How can an antibody cover a protein surface on which greasy side chains lie among charged ones? Burying the first kind is generally favorable, while burying the second costs water contacts that need replacing. The target here is small ribosomal subunit protein bS6 from Chloroflexota, and the site consists mostly of β-strands and an adjoining loop. All structures and binding effects below are predicted from computer-generated models, not measured.

Target sequence: MKNYELVFIVHPDLDENAFKDLVEKVKGWIVEAGGQVTKIDLWGKRRLAYLIRKQREGQYVLMHASMPSSACGVLERNLRFQEPVLRFLLTQQ

Starting antibody Fv: VH: EVQLVESGGGLVQPGGSLRLSCAASGLTLSEYAMSWVRQAPGKGLEWVSVFIDSEKTNNADSVKGRFTISRDNSKNTLYLQMNSLRAEDTAVYYCARTELMGEMDVWGQGTTVTVSS VL: DIQMTQSPSSLSASVGDRVTITCRASQSIGKALNWYQQKPGKAPKLLIYAADDLLSGVPSRFSGSGSGTDFTLTISSLQPEDFAIYYCQELRVMSLRFTFGPGTKVDIK

This is the structural model for those sequences.
């Protein structure tokens, strides 16, 4: 078990319910991998410094998680398949 | 045209204070995170401080307790208040627009601070 | 805290050469790594973000690679305007901390 920081940017036009479902889905992947989410920060919709996939804005979600290092690849693959996710970074603390 | 212009550098004695300004044109500072980065003569880059919003700021350990980052939205200007200055604070100070993922894509020209007896 | 190293500290190369610069983090940072170019007397310029994403307007001869602890900046065919100091930079978003590597100087023979 190691501590990780996950930051992901969600499409600005994703409606509130779909956004909440996505956040819960990401938490679910961490839990299914034997981890736990220890902190979530929703920084809200913010202007991107430059365009990402033609978007000028994005919704920032920051998570602190404890999980086995073997879970990182699966989590990253799952995030890549989520169309509303514009960008993500997963770093070990 | 997006532009950041630093000012307020100069010669100051150890223990003194100085306030740097970073005036922005072509962008609205309240929409973005902003950083101060310094470079001592002949040395590499050192991140100094970040301002995301009024509740989210941070300083490098080397300046914590001595430097304060702030922003005046009505003047579209970022500030760095530097107190208890030391010789090792001598550097060119840049302001930079910071994407929240950490990359700094727009930089000013820098302003020089010299801390010397 | 994360220590960043760069290798080599300096190098000399000829126009047209392939140049490779490495950056190493003391612990895994995933792809949270940016590359900057700084010419004498100028502010740094962002080249690459997220380890391998080229910023719009940066020449395609620049590329980045790596993940975890080891990262590489490559210039596929060195041009006269590419002599500069190159810095890598890591980030920790929730900690609001950013660390630059010590830099690699590229001189043209």
């Amino acid at each position: 078990m190691k501590n990780y920081e996950l930051v992901f940017i969600v499409h600005p036009d994703l409606d509130e319910n779909a956004f909440k479902d996505l956040v819960e889905k990401v938490k679910g992947w961490i839990v299914e991998a034997g981890g736990q989410v220890t902190k979530i920060d929703l920084w809200g919709k913010r202007r991107l410094a430059y365009l990402i996939r033609k978007q000028r804005e994005g919704q920032y979600v920051l998570m602190h998680a404890s999980m086995p290092s073997s879970a990182c690849g699966v989590l990253e693959r799952n995030l890549r398949f989520q169309e509303p996710v514009l960008r993500f970074l997963l770093t070990q603390q | 045209e997006v532009q950041l212009v630093e000012s307020g550098g100069g010669l100051v004695q150890p223990g003194g204070s100085l306030r740097l300004s970073c005036a922005a044109s072509g962008l609205t500072l309240s929409e973005y995170a902003m950083s101060w980065v310094r470079q001592a003569p002949g040395k590499g880059l050192e991140w100094v401080s970040v301002f995301i919003d009024s509740e989210k700021t941070n300083n490098a350990d080397s300046v914590k307790g001595r430097f304060t980052i702030s922003r005046d939205n009505s003047k579209n200007t970022l500030y760095l208040q530097m107190n208890s200055l030391r010789a090792e604070d001598t550097a060119v100070y840049y302001c930079a627009r910071t994407e929240l993922m950490g990359e700094m894509d727009v930089w000013g020209q820098g302003t020089t601070v010299t801390v010397s007896s | 805290d994360i220590q960043m190293t760069q290798s080599p500290s300096s190098l000399s190369a000829s126009v047209g050469d392939r140049v490779t610069i490495t950056c190493r983090a003391s612990q895994s940072i995933g792809k949270a790594l940016n590359w900057y170019q700084q010419k004498p007397g100028k502010a740094p310029k962002l080249l690459i973000y997220a380890a391998d994403d080229l910023l719009s307007g940066v020449p395609s001869r620049f590329s980045g690679s790596g993940s975890g602890t080891d990262f590489t900046l490559t210039i596929s065919s060195l041009q006269p305007e590419d002599f500069a100091i190159y810095y890598c930079q890591e980030l920790r978003v929730m900690s609001l901390r950013f660390t630059f590597g010590p830099g690699t100087k590229v001189d043209i023979k």

Antibody residues are marked HC (heavy chain) or LC (light chain), and unmarked residues belong to the target. Numbering is sequential along each chain. Each mutant is made from, and compared with, the current lead, the best design so far.

## Mutant 1

Problem: What is the expected affinity change for HC Glu99 to Phe, in CDR-H3?

Solution: An increase, so this becomes the current lead. The glutamate touches Ala49 and Tyr50, hydrogen-bonds to Tyr60 and pairs with Arg87. The ring instead lies against Arg47, Leu48 and Ala49, while LC Asp53 picks up Arg87. New packing plausibly offsets the lost polar bonds in this setting.

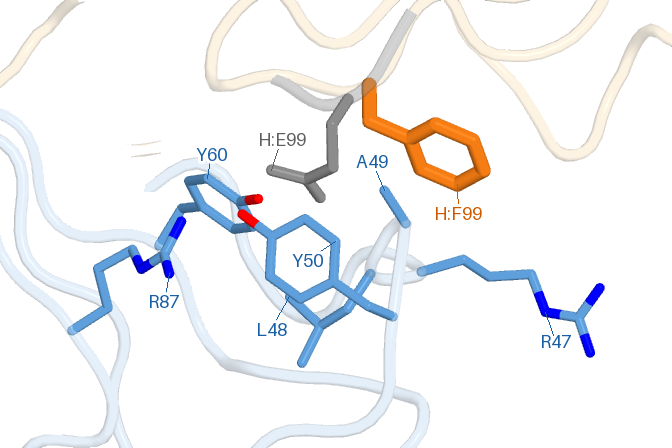
HC Glu99 (gray) to Phe (orange), with target residues in blue, including Arg47, Ala49 and Arg87. In every panel, a dashed line is a polar contact in that particular model; the text goes by what most predictions agree on, which may be fewer bonds.

## Mutant 2

Problem: Is predicted binding gained or reduced with HC Leu100 to Tyr, in CDR-H3?

Solution: Gained, and the tyrosine is carried forward. Both side chains contact Trp43, Arg46 and Tyr60, and HC Met101 now reaches Tyr60 too. A broad ring probably fits these aromatic and arginine neighbors better than leucine does.

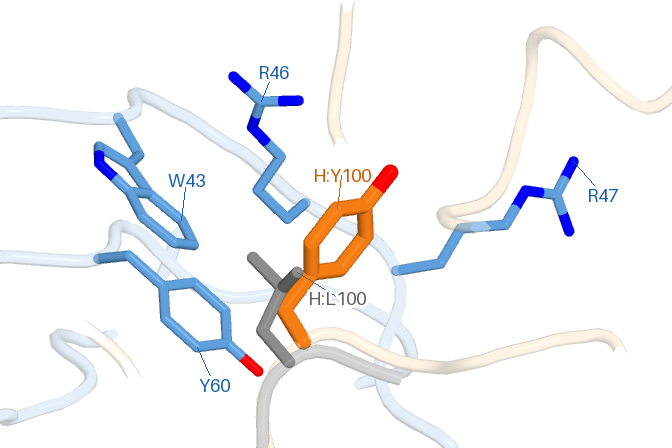
HC Leu100 to Tyr, with Trp43, Arg46 and Tyr60.

## Mutant 3

Problem: How does predicted affinity respond to HC Tyr32 to Arg (CDR-H1) plus HC Tyr100 to Asn?

Solution: It falls sharply, and the model cannot place the antibody reliably. The replacements remove the rings lying against Arg47 and against Trp43, Arg46 and Tyr60. Charge repulsion and lost packing are both plausible, but cannot be separated.

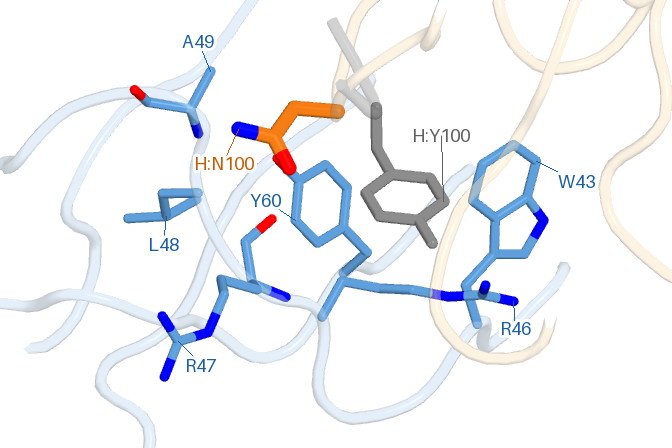
HC Tyr100 to Asn, with Trp43, Arg46 and Tyr60.

## Mutant 4

Problem: True or false: combining HC Ile52 to Pro (CDR-H2), LC Tyr49 to Gln (framework) and LC Leu96 to Phe (CDR-L3) is predicted to favor binding.

Solution: False; it is predicted to disfavor binding strongly, and no dependable complex emerges. In the current lead, HC Ile52 and LC Leu96 both touch Trp43, while LC Tyr49 rests against Tyr50 and Arg87. Proline could distort its loop, but any of the replacements may be responsible.

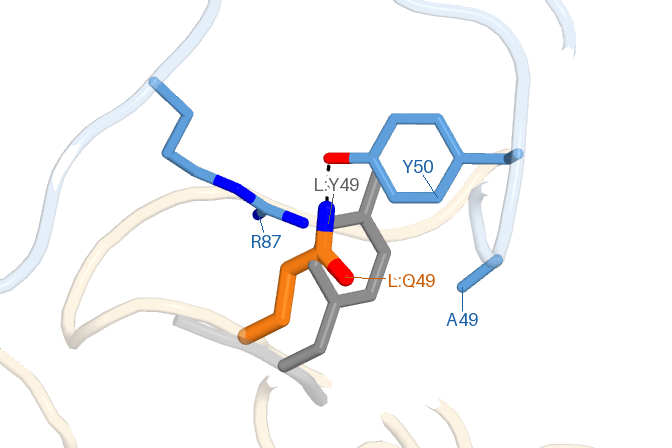
LC Tyr49 to Gln, with Tyr50 and Arg87.

## Mutant 5

Problem: Would HC Phe99 to Val plus LC Ile29 to Lys (CDR-L1) hurt the antibody's predicted grip?

Solution: Yes, the modelled grip is much weaker. Valine keeps Ala49 but loses Arg47 and Leu48, and the LC Asp53 salt bridge to Arg87 disappears. Lysine touches Thr91, as isoleucine does. Valine offers neither the ring's reach nor glutamate's polar bonds, although the new lysine charge may also cost something.

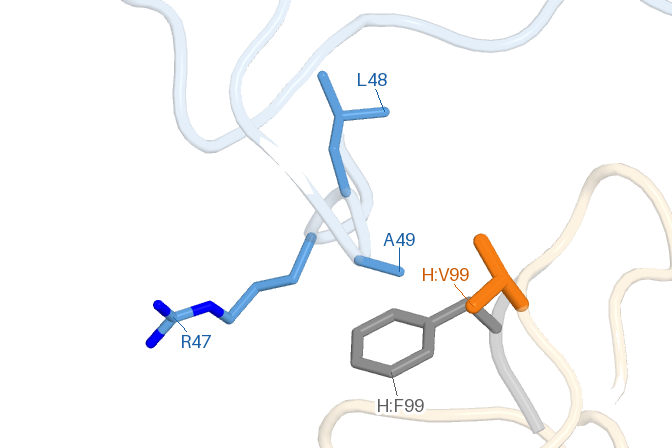
HC Phe99 to Val, with Arg47, Leu48 and Ala49.

## Mutant 6

Problem: What affinity change is expected from HC Tyr32 to Trp with HC Met101 to Tyr (CDR-H3)?

Solution: A large decrease. Tryptophan preserves the Arg47 contact. The new tyrosine keeps methionine's partners Val7, Ile9 and Leu89, trading Tyr60 for Arg87. However, hydrogen bonds from LC Gly30 to Leu90 and from LC Ser95 to Glu5 vanish, suggesting that the added bulk shifts the light chain.

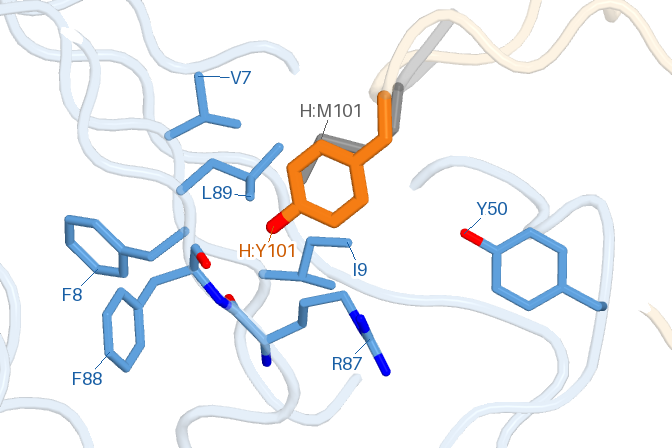
HC Met101 to Tyr, with Val7, Ile9, Arg87 and Leu89.

## Mutant 7

Problem: Does predicted binding gain or lose with LC Tyr49 to Asp, LC Ser95 to Leu (CDR-L3) and LC Leu96 to Phe?

Solution: It loses heavily. Aspartate adds a hydrogen bond to Tyr50 and a salt bridge to Arg87, but HC Glu103 lets go of Tyr50. Leucine gives up serine's hydrogen bonds to Glu5 and Gln93, while phenylalanine stays on Trp43. The losses apparently outweigh the new bonds.

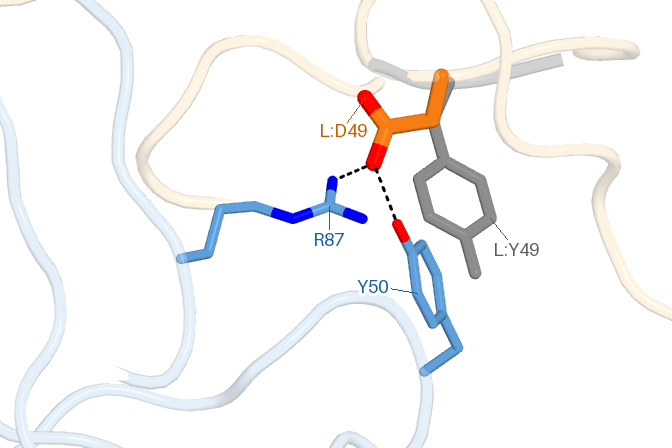
LC Tyr49 to Asp, with Tyr50 and Arg87.

## Mutant 8

Problem: What change in predicted affinity results from HC Tyr32 to Glu?

Solution: Predicted affinity falls. Ring packing against Arg47 gives way to a salt bridge, but HC Arg97 now sits near that same positive charge, and HC Ile52 loses Trp43. An exposed ion pair probably cannot repay these costs.

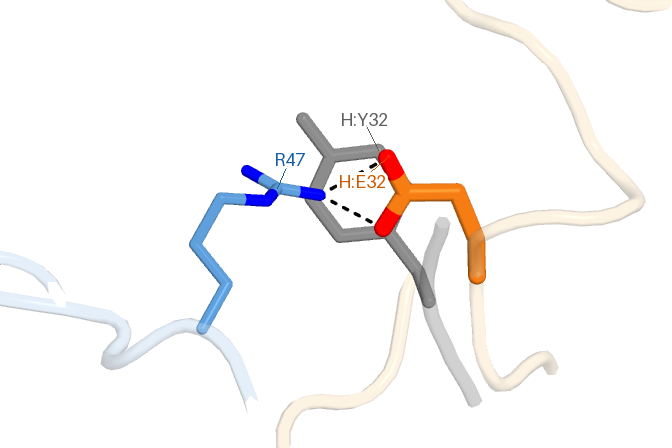
HC Tyr32 to Glu, with Arg47.

## Mutant 9

Problem: True or false: LC Gln27 to Phe (CDR-L1) with LC Met94 to Arg (CDR-L3) would favor binding in the model.

Solution: False; modelled binding is much poorer. Phenylalanine lies against Gln92 and Gln93, which glutamine only grazes. Arginine keeps most of methionine's contacts and pairs with Asp41, but loses Met63 and approaches the positive Lys39. LC Ser95 also loses a bond to Glu5. This mixed patch may prefer a neutral side chain, though neither replacement is tested alone.

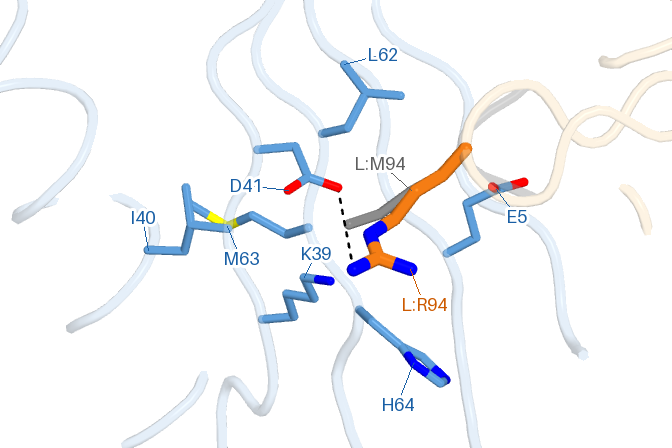
LC Met94 to Arg, with Glu5, Lys39, Asp41 and Met63.

## Mutant 10

Problem: Would LC Gly30 to Glu, in CDR-L1, hurt the predicted grip?

Solution: Yes, it is predicted to weaken binding greatly. Glycine's backbone hydrogen bond to Leu90 is lost, and the new carboxylate sits near the like-charged Glu76. LC Ser28 loses its backbone bond to Gln92, and LC Ile29 leaves Thr91. Repulsion or crowding seems to peel the loop off the target's strand.

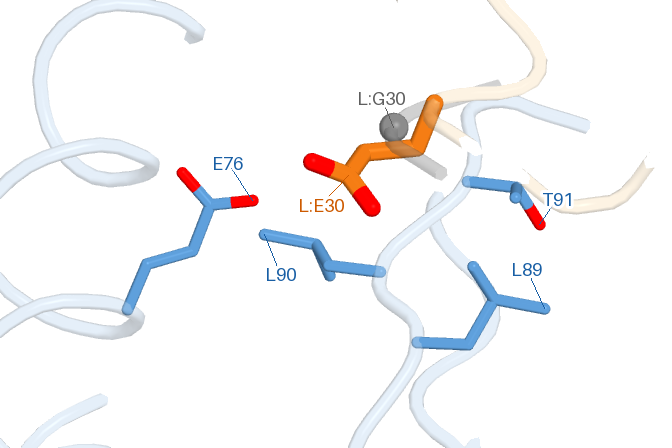
LC Gly30 to Glu, with Glu76, Leu90 and Thr91.

## Mutant 11

Problem: What is the expected affinity change for HC Asp105 to Asn (CDR-H3) plus LC Ser28 to Trp (CDR-L1)?

Solution: An increase, and both replacements enter the current lead. Tryptophan retains serine's backbone bond to Gln92 and spreads over Tyr4, Cys72, Glu76, Leu90 and Thr91, although LC Gly30 loses its bond to Leu90. Asparagine brushes Ala49, where aspartate has no lasting contact. The new packing is an appealing explanation, but this mutant cannot divide the credit.

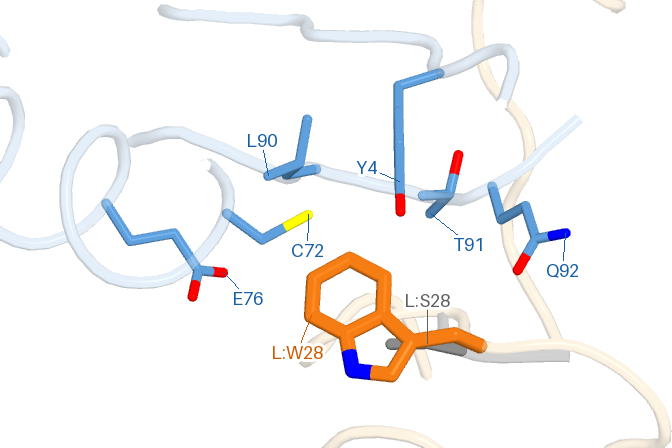
LC Ser28 to Trp, with Tyr4, Cys72, Glu76, Leu90 and Thr91.

## Mutant 12

Problem: Is predicted binding gained or reduced with LC Gln27 to Leu, LC Trp28 to Ile and LC Tyr49 to Trp?

Solution: Reduced. Leucine settles against Gln92, and the new tryptophan adds Ile52 to its predecessor's partners, Tyr50 and Arg87. Isoleucine keeps the backbone bond to Gln92 but abandons the patch around Tyr4 and Leu90. That loss may outweigh the added contacts.

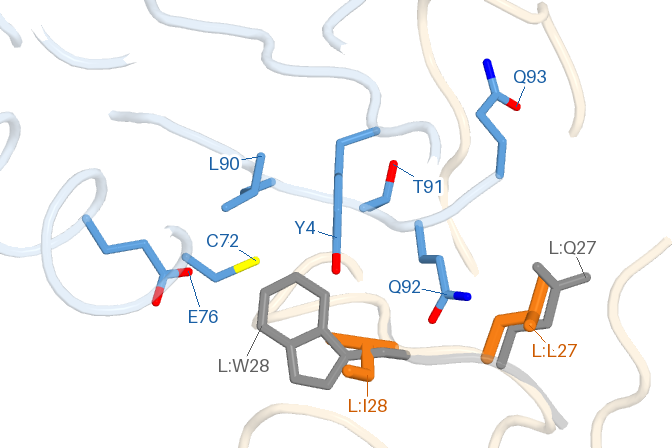
LC Trp28 to Ile and LC Gln27 to Leu, with Tyr4, Leu90 and Gln92.

## Mutant 13

Problem: How does predicted affinity change with HC Ser54 to Ala (CDR-H2), HC Phe99 to Glu and LC Ile29 to Phe?

Solution: It rises, and all three are carried forward. Glutamate gives up Arg47 and Leu48 but recovers Tyr50, the Tyr60 hydrogen bond and the Arg87 salt bridge. HC Arg97 again binds the Ala49 backbone. LC Phe29 touches Thr91 as isoleucine does, and neither residue at HC 54 makes steady contact. The reversal of Mutant 1 may reflect changed surroundings or gains from the accompanying replacements.

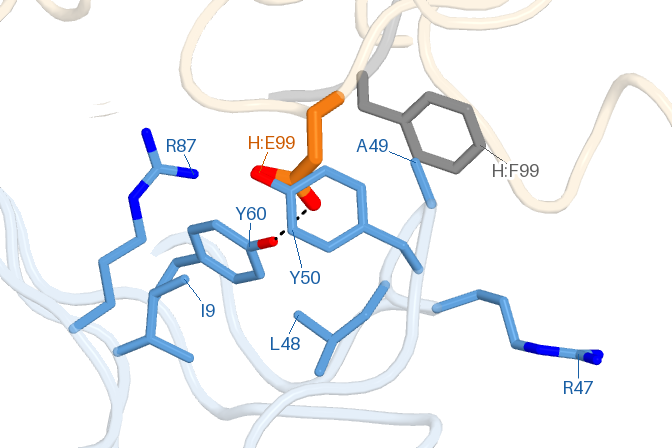
HC Phe99 to Glu, with Ala49, Tyr50, Tyr60 and Arg87.

## Mutant 14

Problem: True or false: relative to the current lead, LC Trp28 to Ser is predicted to favor binding.

Solution: False; it is predicted to disfavor binding. Serine only skims Thr91 and Gln92, losing the backbone bond and the packing against Tyr4, Cys72 and Leu90. This lone replacement shows that the tryptophan itself contributes in the model.

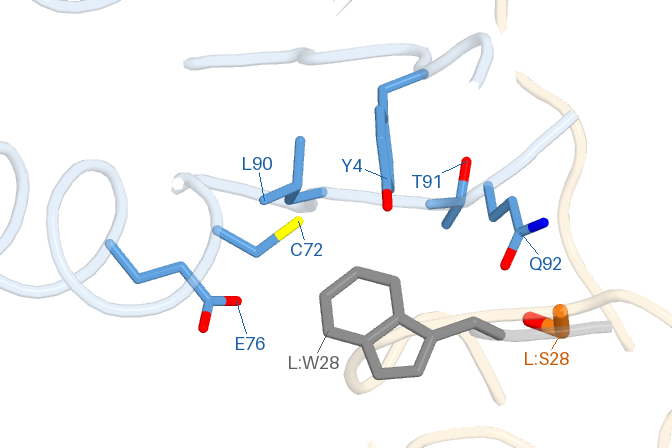
LC Trp28 to Ser, with Tyr4, Cys72, Leu90 and Gln92.

## Mutant 15

Problem: Would LC Leu55 to Asn, in CDR-L2, hurt the predicted grip?

Solution: Yes, modelled binding weakens. Leucine makes glancing contact with Tyr50, and asparagine has no steady target partner. So small a contact change does not fully explain the result.

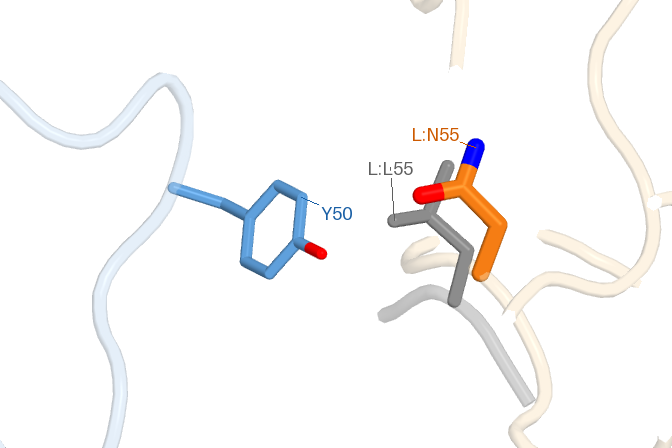
LC Leu55 to Asn, with Tyr50.

## Mutant 16

Problem: What is the expected affinity change for HC Tyr100 to Lys?

Solution: A large decrease, with no trustworthy binding arrangement. Lysine removes the ring that meets Trp43, Arg46 and Tyr60, and would bring positive charge toward Arg46. Both effects plausibly contribute.

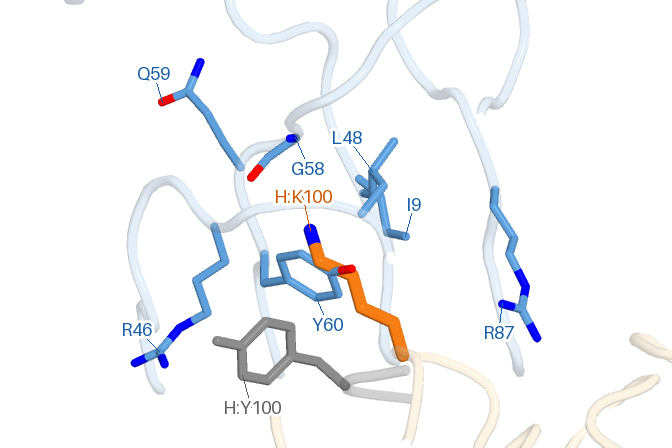
HC Tyr100 to Lys, overlaid on the earlier design's pose, with Arg46, Tyr60 and Arg87.

## Mutant 17

Problem: Is predicted binding gained or reduced with HC Glu31 to Asp, in CDR-H1?

Solution: Neither; it is about the same, so the current lead stays. Both acids touch Arg47 and form a salt bridge with it. The flexible arginine presumably accommodates the shorter side chain.

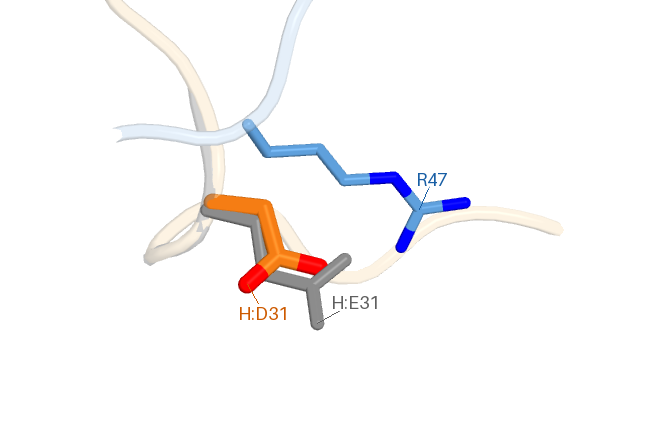
HC Glu31 to Asp, with Arg47.

## Mutant 18

Problem: What happens to predicted affinity with HC Glu31 to Asp, HC Tyr100 to Ile and LC Val93 to Leu (CDR-L3)?

Solution: It falls. Aspartate, harmless alone, keeps Arg47. Isoleucine retains tyrosine's partners but lacks its flat face. Leucine adds Leu62 and a backbone bond to Glu5 to valine's contacts with Val7 and Trp43, yet LC Arg92, LC Met94 and LC Leu96 each lose contact with a partner. Either hydrophobic replacement could be responsible.

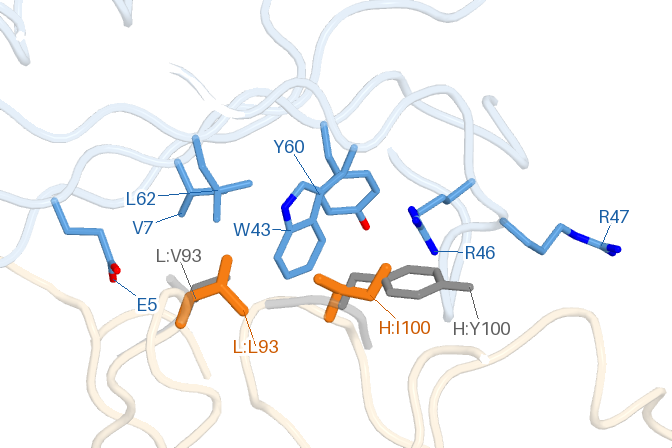
LC Val93 to Leu and HC Tyr100 to Ile, with Val7, Trp43, Tyr60 and Leu62.

## What the predictions favor

The best design overall is Mutant 13, predicted to bind far better than the start, with a confidently modelled interface. It carries HC Ala54, HC Tyr100, HC Asn105, LC Trp28 and LC Phe29, with the original HC Glu99 restored.

Final sequence: VH: EVQLVESGGGLVQPGGSLRLSCAASGLTLSEYAMSWVRQAPGKGLEWVSVFIDAEKTNNADSVKGRFTISRDNSKNTLYLQMNSLRAEDTAVYYCARTEYMGEMNVWGQGTTVTVSS VL: DIQMTQSPSSLSASVGDRVTITCRASQWFGKALNWYQQKPGKAPKLLIYAADDLLSGVPSRFSGSGSGTDFTLTISSLQPEDFAIYYCQELRVMSLRFTFGPGTKVDIK

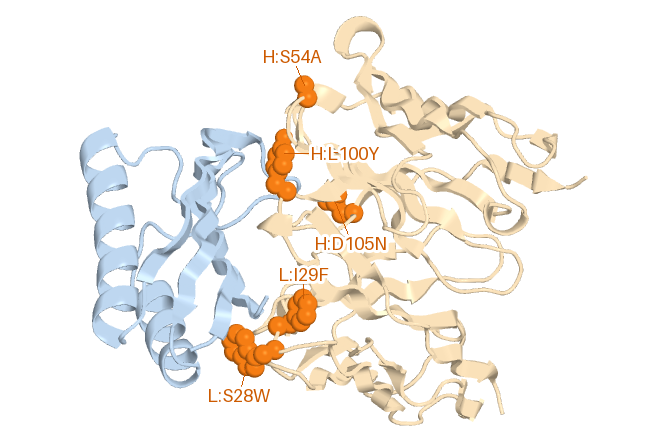
The final complex, with the target pale blue, the binder pale orange and side chains that differ from the start as orange spheres.

The predictions most clearly favor aromatic side chains at HC 100, against Trp43, Arg46 and Tyr60, and at LC 28, against Tyr4, Cys72 and Leu90. Methionines at HC 101 and LC 94 cover the hydrophobic patches around Val7 and Leu62, though replacements there are tested only in combination. Glycine at LC 30 lets CDR-L1 bond to the target's backbone, and tyrosine at HC 32 and leucine at LC 55 are worth keeping.

Acids suit the target's arginines at particular positions: glutamate or aspartate at HC 31 for Arg47, HC Asp53 for Arg46, and HC Glu99 and HC Glu103 for Arg87. Phenylalanine is also workable at HC 99, packing against the loop instead.

The models argue against positive charge at HC 100, an acid facing Glu76, and shrinking the key rings. Nor should a new salt bridge be assumed to help when it displaces packing or brings like charges together.